# Antibody replacements at the surface of an MmcQ/YjbR protein

The target was an MmcQ/YjbR family DNA-binding protein from Maricaulaceae, and the binder an antibody Fv. All structures and outcomes were computed rather than measured in experiments.

Target sequence: MHKDLPELIAYALTLPEASEHHPWGDIAIKVGGKKTFVFMSGGRSGTGCAITAKLPESGQAVLSVHEFASPAGYGLGKSGWVYACFEEGEDAPVELLKGWIDESWRAIAPKALVKAFSAGVQPR

Starting design: VH: EVQLVQSGAEVKKPGASVKVSCKASGYTEDNLIISWVRQAPGQRLEWMGYINWESDYTKYNEKFTGRVTITRDTSASTAYMELSSLRSEDTAVYYCARQPSFPGFSFDDDFDYWGQGTLVTVSS VL: DIQMTQSPSSLSASVGDRVTITCRASQDDIFFLNWYQQKPGKAPKLLLYYIDSAESGVPSRFSGSGSGTDYTLTISSLQPEDFATYFCQQHDLDYLTFGGGTKVEIK

Predicted structure:
């Protein structure tokens, strides 16, 4: 497992109603046990840090600025999903990717849950 | 070009088992999901389970739990589906299909290849 | 598991007609919604994936739409080669389920 992947998984699981699932043996984090808001894996090599998240707000800027980002495959890019992969030995930009996880969760979680979280979230 | 070639039709008695093979050719080394789907005469398609080719990870439809086993032999480029304790209602055409895996990113979006089908008839 | 209810179960139409087929999911937690065409004695063929994306070689008269629990396949001007059975298919990344199918027949 890439050295940065555990931290991203742990971060995604701190979000309200987040749960970990393993489609095909990879990683999907769902909100409310139903809707996936982020996919993570070892990438094509199995040893990297791959992430796919829905970025309706920042996605176009991310795709234009960051060479490591590309539209997600299998039609997901049309719906604002963005893919990135960092190889073994390459540092992943963990703080940026936590921002992707946050945006994706907000895009997919029920609006009431997002409102409740925003109203109750205070600086830690 | 990806091709999936299945073993020939079979006639079985109730209580027997059947093992259908699915030989893949022309595939890439990327994440490859082989699903097994059946269709009784005039009925809907019914998903039975899948195998992740690289990891050997399997997932089964709970309706078949305890009766279906999906395996693969990488040296022969062949997947297998074995259904045990056959009943007359298991009479169907059985398909293997290559489906896109996710979260794997792929440049190639033309992923849905089906075998030709294998008729399994269960009669006394 | 998610059940897919497809309607109508069959329809008769003429060449040139606009045809609309619907699928309703029992829950709104599906991730992929695909459409397949199946002709007698043949394996299904992928037509649309991820709601409205066309597979390579699929004519532009085929289109998809929908969200949540309700999804639609539309054939804008039916052609002779379009007489077939159409299935929706969902997967929630763990399980796959298919609709019951809609048989489109010549009138």
């Amino acid at each position: 497992m890439h050295k940065d992947l555990p931290e991203l998984i742990a971060y995604a699981l701190t979000l309200p109603e987040a749960s970990e699932h393993h489609p095909w043996g990879d990683i999907a984090i769902k909100v409310g046990g139903k809707k996936t808001f982020v996919f993570m894996s070892g990438g094509r090599s199995g040893t990297g840090c791959a992430i796919t998240a829905k970025l309706p707000e920042s996605g176009q800027a991310v795709l234009s600025v960051h060479e490591f980002a590309s539209p997600a495959g299998y039609g997901l890019g049309k719906s604002g999903w963005v893919y990135a992969c960092f190889e073994e030995g390459e540092d992943a930009p963990v703080e940026l990717l936590k921002g992707w996880i946050d945006e994706s969760w907000r895009a997919i979680a029920p609006k009431a849950l997002v409102k409740a979280f925003s109203a109750g979230v205070q600086p830690r | 070009e990806v091709q999936l070639v299945q073993s020939g039709a079979e006639v079985k008695k109730p209580g027997a088992s059947v093992k259908v093979s699915c030989k893949a050719s022309g595939y890439t080394e990327d994440n490859l999901i082989i699903s097994w789907v059946r269709q009784a005469p005039g009925q809907r398609l019914e998903w039975m389970g899948y195998i992740n080719w690289e990891s050997d990870y399997t997932k089964y439809n709970e309706k078949f739990t305890g009766r279906v086993t999906i395996t693969r032999d990488t040296s022969a480029s062949t997947a297998y589906m074995e259904l045990s304790s056959l009943r007359s209602e298991d009479t169907a055409v059985y398909y293997c299909a290559r489906q896109p895996s996710f979260p794997g990113f792929s440049f190639d979006d033309d992923f849905d290849y089906w075998g030709q089908g294998t008729l399994v008839t269960v009669s006394s | 598991d998610i059940q897919m209810t497809q309607s109508p179960s069959s329809l008769s139409a003429s060449v040139g007609d606009r045809v609309t087929i619907t699928c309703r999911a029992s829950q709104d937690d599906i991730f992929f919604l695909n459409w397949y065409q199946q002709k007698p004695g043949k394996a299904p063929k992928l037509l649309l994936y991820y709601i409205d994306s066309a597979e390579s070689g699929v004519p532009s008269r085929f289109s998809g739409s929908g969200s949540g629990t309700d999804y639609t396949l539309t054939i804008s001007s039916l052609q002779p080669e379009d007489f077939a059975t159409y299935f929706c298919q969902q997967h929630d990344l763990d399980y796959l389920t298919f609709g019951g199918g809609t048989k489109v027949e010549i009138k």

The site included a loop bearing Trp24, a strand surface with Phe39, Thr52, Trp81 and Tyr83, and a loop carrying Tyr74 toward helical Leu76. Lys34 and Arg44 contributed positive charge. H: and L: mark the antibody's heavy and light chains, each numbered sequentially, and unprefixed residues belong to the target. Each trial modified the incumbent, the best design up to that point.

## Trial 1: H:Tyr57Phe

H:Tyr57Phe left predicted binding about level. In CDR-H2, phenylalanine lay against Trp24 and Gly25 just as tyrosine had, suggesting that the hydroxyl contributed little. The starting design remained the incumbent.

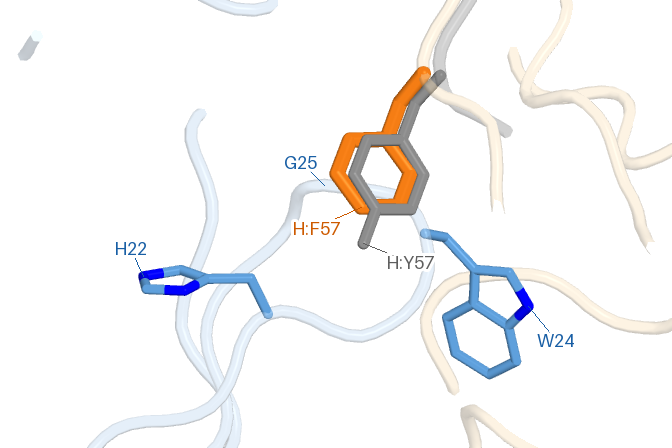
H:Tyr57Phe near His22, Trp24 and Gly25, with the old side chain gray, the new one orange and target residues blue. Throughout, dashed lines are the polar contacts of just the one model drawn; some don't hold up in repeat predictions, and the text doesn't count them.

## Trial 2: H:Tyr57Asp

H:Tyr57Asp made a far poorer predicted binder and was dropped. The complex could not be modelled reliably, so its contacts were unknown. A short, charged carboxylate was probably ill suited to covering Trp24 and Gly25.

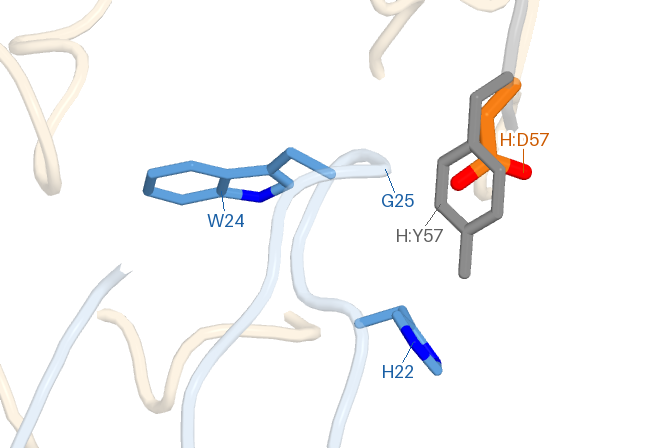
H:Tyr57Asp with His22, Trp24 and Gly25.

## Trial 3: H:Asn52Asp

With H:Asn52Asp, the design was a much poorer predicted binder and was discarded. This CDR-H2 asparagine had hydrogen-bonded to the Trp24 backbone, while the variant had no dependable placement. Aspartate is similar in shape but lacks the amide donor, so it may have set a negative charge against a backbone carbonyl.

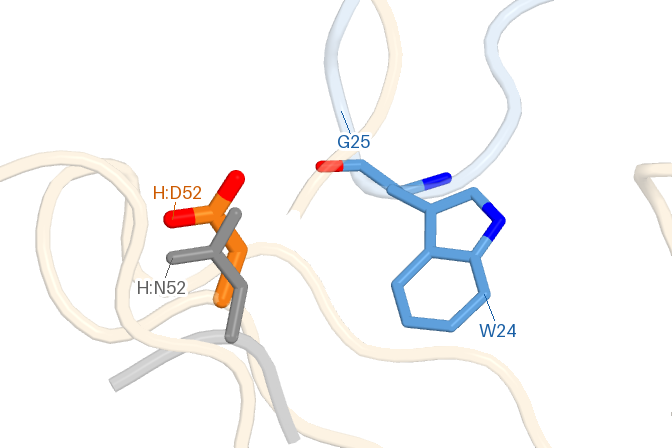
H:Asn52Asp with Trp24 and Gly25.

## Trial 4: H:Ser101His

H:Ser101His produced a better predicted binder, which became the incumbent. The CDR-H3 serine had only grazed Trp24. Histidine rested against it and also hydrogen-bonded through its backbone to Tyr74, so the gain plausibly came from engaging both target loops.

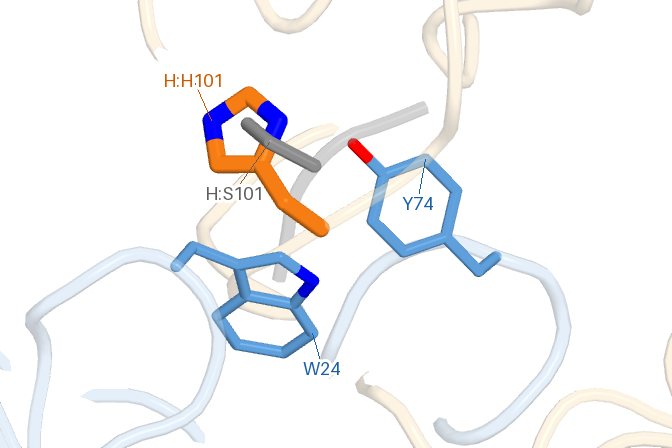
H:Ser101His with Trp24 and Tyr74.

## Trial 5: H:Phe105Pro

Predicted binding was essentially unchanged by H:Phe105Pro, and the incumbent stayed. Proline kept this CDR-H3 position's contact with Tyr83 but lost Ser70. Elsewhere, H:His101 hydrogen-bonded to Asp26, H:Ser106 formed a backbone hydrogen bond with Pro71, and H:Asp108 made a salt bridge with Arg44. These may have offset the smaller ring.

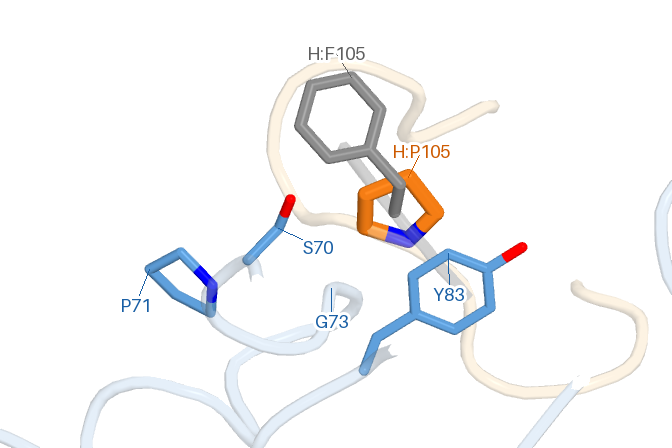
H:Phe105Pro with Ser70, Pro71, Gly73 and Tyr83.

## Trial 6: H:Phe102Met + L:Tyr49Arg + L:Ser53Ala

H:Phe102Met + L:Tyr49Arg + L:Ser53Ala yielded a poorer predicted binder and was not kept. In CDR-H3, methionine retained Trp24 and Phe39 and reached Asp26, but gave up Met40, Ser41, Ala50 and Tyr83. The framework arginine kept Tyr74 but lost Gly75, and the CDR-L2 alanine lost serine's faint contact with Gly75 and Lys78. Reduced coverage may have mattered, but no single replacement could be blamed.

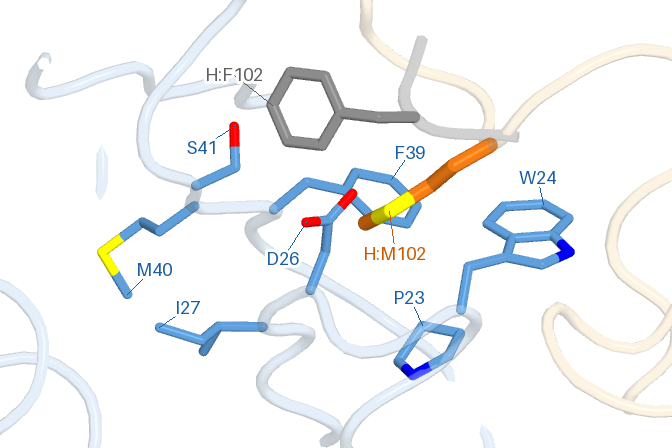
H:Phe102Met with Trp24, Asp26, Phe39, Met40 and Ser41.

## Trial 7: L:Phe31Tyr

The L:Phe31Tyr variant was a poorer predicted binder, so phenylalanine stayed. This CDR-L1 ring had nestled against Phe39, Leu76 and Trp81. Tyrosine instead met Lys35 and Thr36, hydrogen-bonding to Thr36 and the backbones of Lys34 and Thr36, while L:Leu93 lost Thr36. The new bonds apparently did not repay the lost hydrophobic contacts.

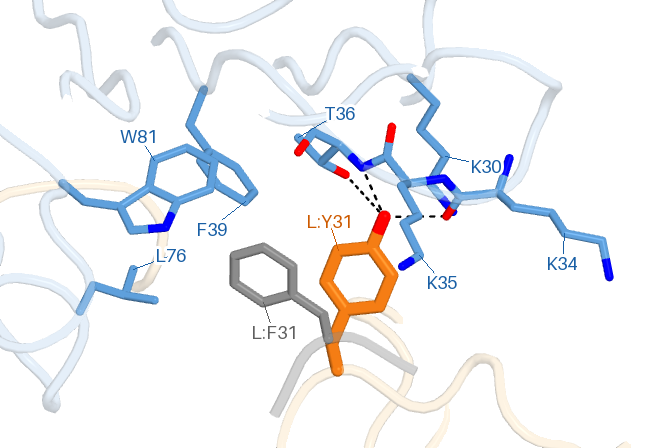
L:Phe31Tyr with Lys34, Lys35, Thr36, Phe39, Leu76 and Trp81.

## Trial 8: H:Glu54Arg + H:Phe105Pro + L:Asp94Glu

Together, H:Glu54Arg + H:Phe105Pro + L:Asp94Glu gave a better predicted binder, and all were carried forward. In CDR-H2, glutamate had made no lasting contact, whereas arginine hydrogen-bonded to the Gly43 and Arg44 backbones and touched Gly46. Proline again kept Tyr83 and lost Ser70. The CDR-L3 glutamate left Pro23 and only brushed His21. Nearby, H:Phe102 gained Asp26 and H:Pro103 gained Thr52.

Arginine's long reach and hydrogen-bond donors offered a plausible explanation, since the proline alone had been neutral, but its contribution was not isolated.

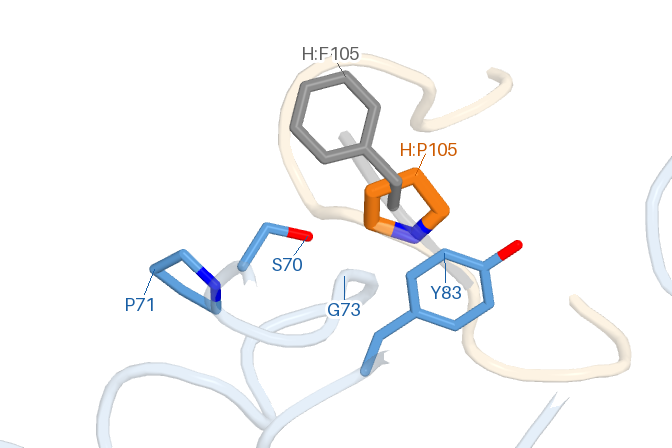
H:Phe105Pro with Ser70, Pro71, Gly73 and Tyr83.

## Trial 9: H:Phe102Pro

H:Phe102Pro resulted in a comparable predicted binder and was not adopted. Phenylalanine had touched Trp24, Asp26, Phe39, Met40, Ser41, Ala50 and Tyr83, while proline kept only Trp24. The contacts did not explain this tolerance, which cautioned against blaming trial 6 on the missing phenyl ring.

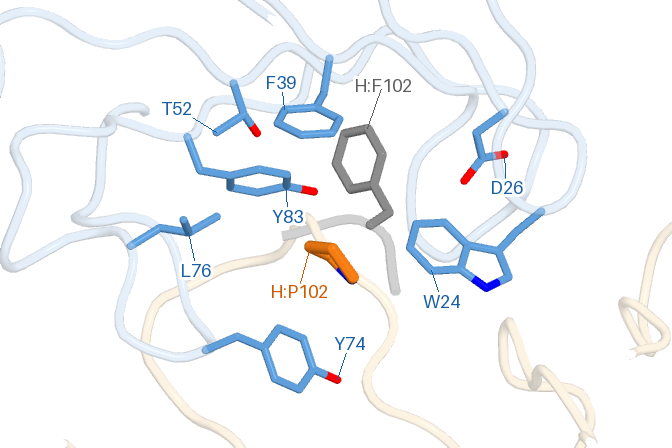
H:Phe102Pro with Trp24, Asp26, Phe39 and Tyr83.

## Trial 10: H:Tyr57Met + H:Phe107Glu + L:Phe31Gln

After H:Tyr57Met + H:Phe107Glu + L:Phe31Gln, predicted binding was about the same, and the incumbent stood. Methionine still covered Trp24 and Gly25, and the CDR-H3 glutamate lost only a marginal contact with Ser70. Glutamine left Phe39, Leu76 and Trp81, lying against Lys35 and Thr36 and hydrogen-bonding to the latter's backbone.

L:Phe32 picked up Phe39, perhaps compensating, although H:Arg54 lost its Gly43 bond and H:Phe102 lost Met40 and Ala50. Opposing effects could have cancelled.

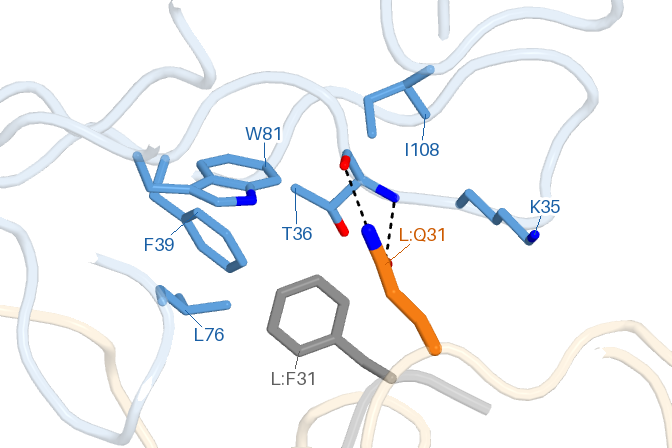
L:Phe31Gln with Lys35, Thr36, Phe39, Leu76 and Trp81.

## Trial 11: H:Pro103Met

H:Pro103Met was neither a better nor a poorer predicted binder, and proline stayed. The CDR-H3 proline had touched Phe39, Thr52 and Leu76, with a backbone hydrogen bond to Thr52. Methionine kept only Phe39. H:Phe102 also lost Asp26, Met40 and Ser41, while H:Ser106 gained Pro71. Why these losses cost so little was unclear.

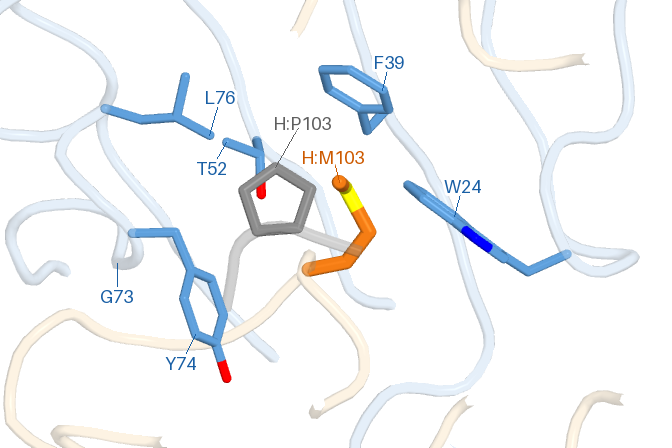
H:Pro103Met with Phe39, Thr52 and Leu76.

## Trial 12: H:Glu29Gln

H:Glu29Gln made no appreciable difference to predicted binding and was set aside. The CDR-H1 glutamate had just skimmed Arg44, and glutamine made no persistent contact. The charge was probably too peripheral to matter.

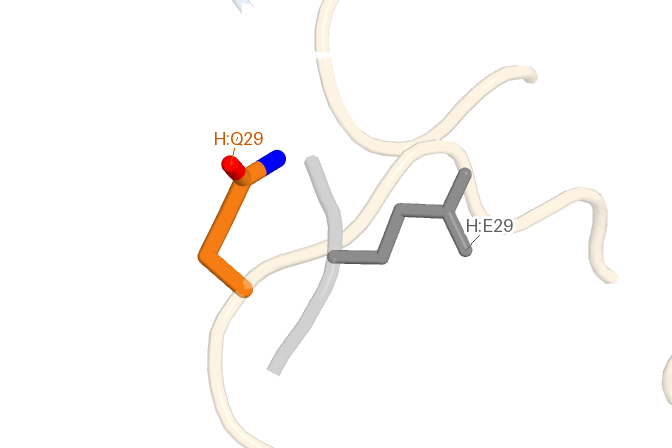
H:Glu29Gln, with the old binder laid onto the new pose and no target residue close enough to draw.

## Trial 13: L:Phe31Gly

A poorer predicted binder came from L:Phe31Gly, which was rejected. Removing the side chain eliminated its contacts with Thr36, Phe39, Leu76 and Trp81. L:Glu94 gained Pro23, but H:Arg54 lost its Gly43 bond and H:Phe102 lost Ser41 and Ala50. As with tyrosine, vacating the hydrophobic patch without adequate compensation was the likely cost.

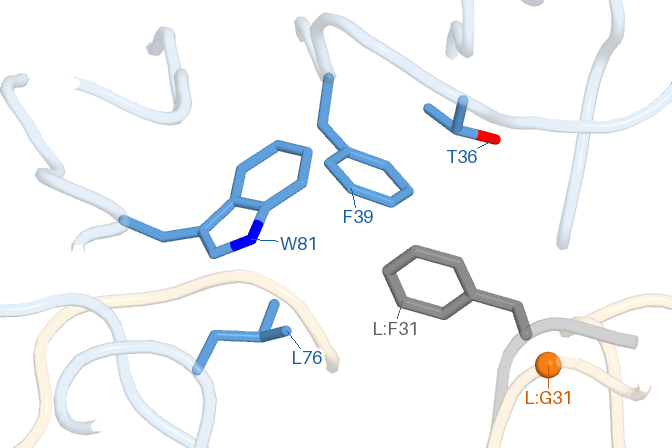
L:Phe31Gly with Thr36, Phe39, Leu76 and Trp81.

## Trial 14: L:His91Asp

L:His91Asp led to a better predicted binder and became the incumbent. The CDR-L3 histidine had leaned on Trp24, whereas aspartate made no stable target contact. H:Pro103 now reached Trp24, and L:Phe31 lost Thr36. The smaller side chain may have let Trp24 settle against CDR-H3, though the contacts did not establish the cause.

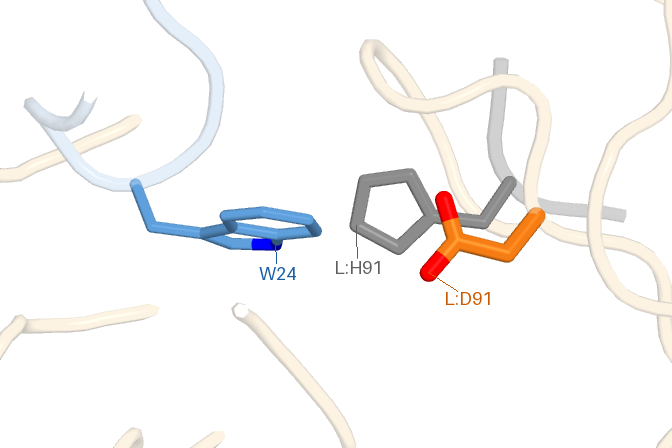
L:His91Asp with Trp24.

## Trial 15: H:Pro103Met + H:Asp109Arg + L:Ser53Lys

The combination H:Pro103Met + H:Asp109Arg + L:Ser53Lys was a far poorer predicted binder and was discarded. Methionine again kept only Phe39. In CDR-H3, aspartate had lain against Gly73 and Tyr74 and hydrogen-bonded to the Tyr74 backbone, but arginine scarcely reached Tyr74. Lysine replaced serine's hydrogen bond to Lys78 with contact to Gly75 and Lys78, bringing like charges together. H:Phe102 exchanged Met40, Ser41 and Ala50 for Tyr74 and Leu76, and L:Asn34 hydrogen-bonded to Tyr74.

Methionine had been tolerated in an earlier incumbent, so suspicion fell on the new positive residues, although neither was tested alone.

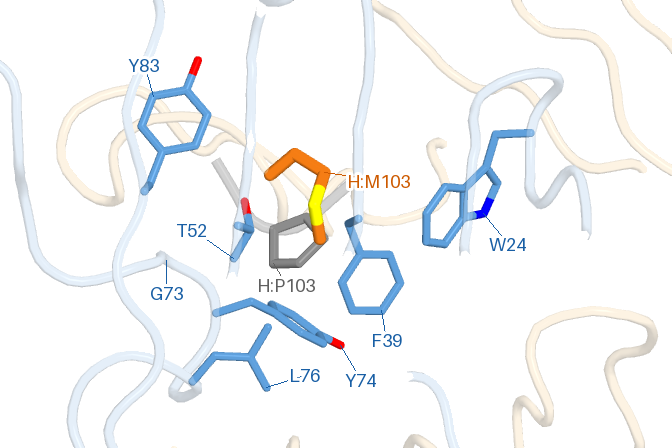
H:Pro103Met with Trp24, Phe39, Thr52, Tyr74 and Leu76.

## What the predictions favored

The best design came from trial 14 and carried H:Glu54Arg + H:Ser101His + H:Phe105Pro + L:His91Asp + L:Asp94Glu. It was a far better predicted binder than the start, with a confidently modelled interface.

Final design: VH: EVQLVQSGAEVKKPGASVKVSCKASGYTEDNLIISWVRQAPGQRLEWMGYINWRSDYTKYNEKFTGRVTITRDTSASTAYMELSSLRSEDTAVYYCARQPHFPGPSFDDDFDYWGQGTLVTVSS VL: DIQMTQSPSSLSASVGDRVTITCRASQDDIFFLNWYQQKPGKAPKLLLYYIDSAESGVPSRFSGSGSGTDYTLTISSLQPEDFATYFCQQDDLEYLTFGGGTKVEIK

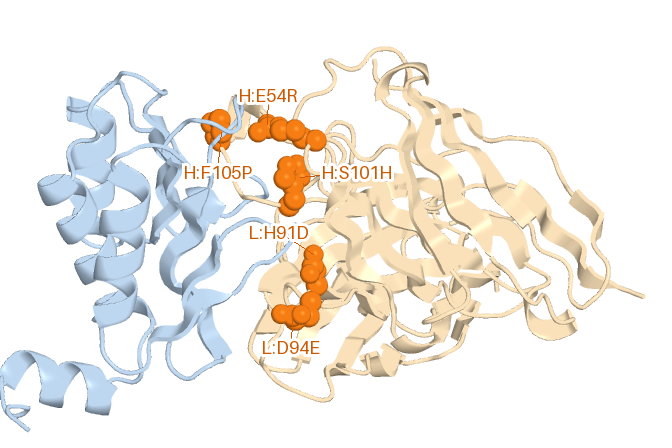
The final complex, with the target pale blue, the binder pale orange and side chains that differ from the start as orange spheres.

The predictions favored enclosing Trp24, with an aromatic ring or possibly methionine at H:57, an amide at H:52 for its backbone, and histidine at H:101 linking it to Tyr74. Aspartate was preferred to histidine at L:91. Phenylalanine at L:31 suited the patch of Phe39, Leu76 and Trp81, and glutamine was tolerated there in a combined trial.

Around this core, the favored design paired H:Arg54 with the Gly43 and Arg44 backbones, H:Asp109 with the Tyr74 backbone, and L:Ser53 with Lys78, though none was tested separately. H:102, H:103 and H:105 tolerated different nonpolar side chains despite their contacts.

The predictions argued most clearly against aspartate at H:52 or H:57, and also against tyrosine or glycine at L:31. More tentatively, they disfavored placing positive side chains beside Tyr74 and Lys78.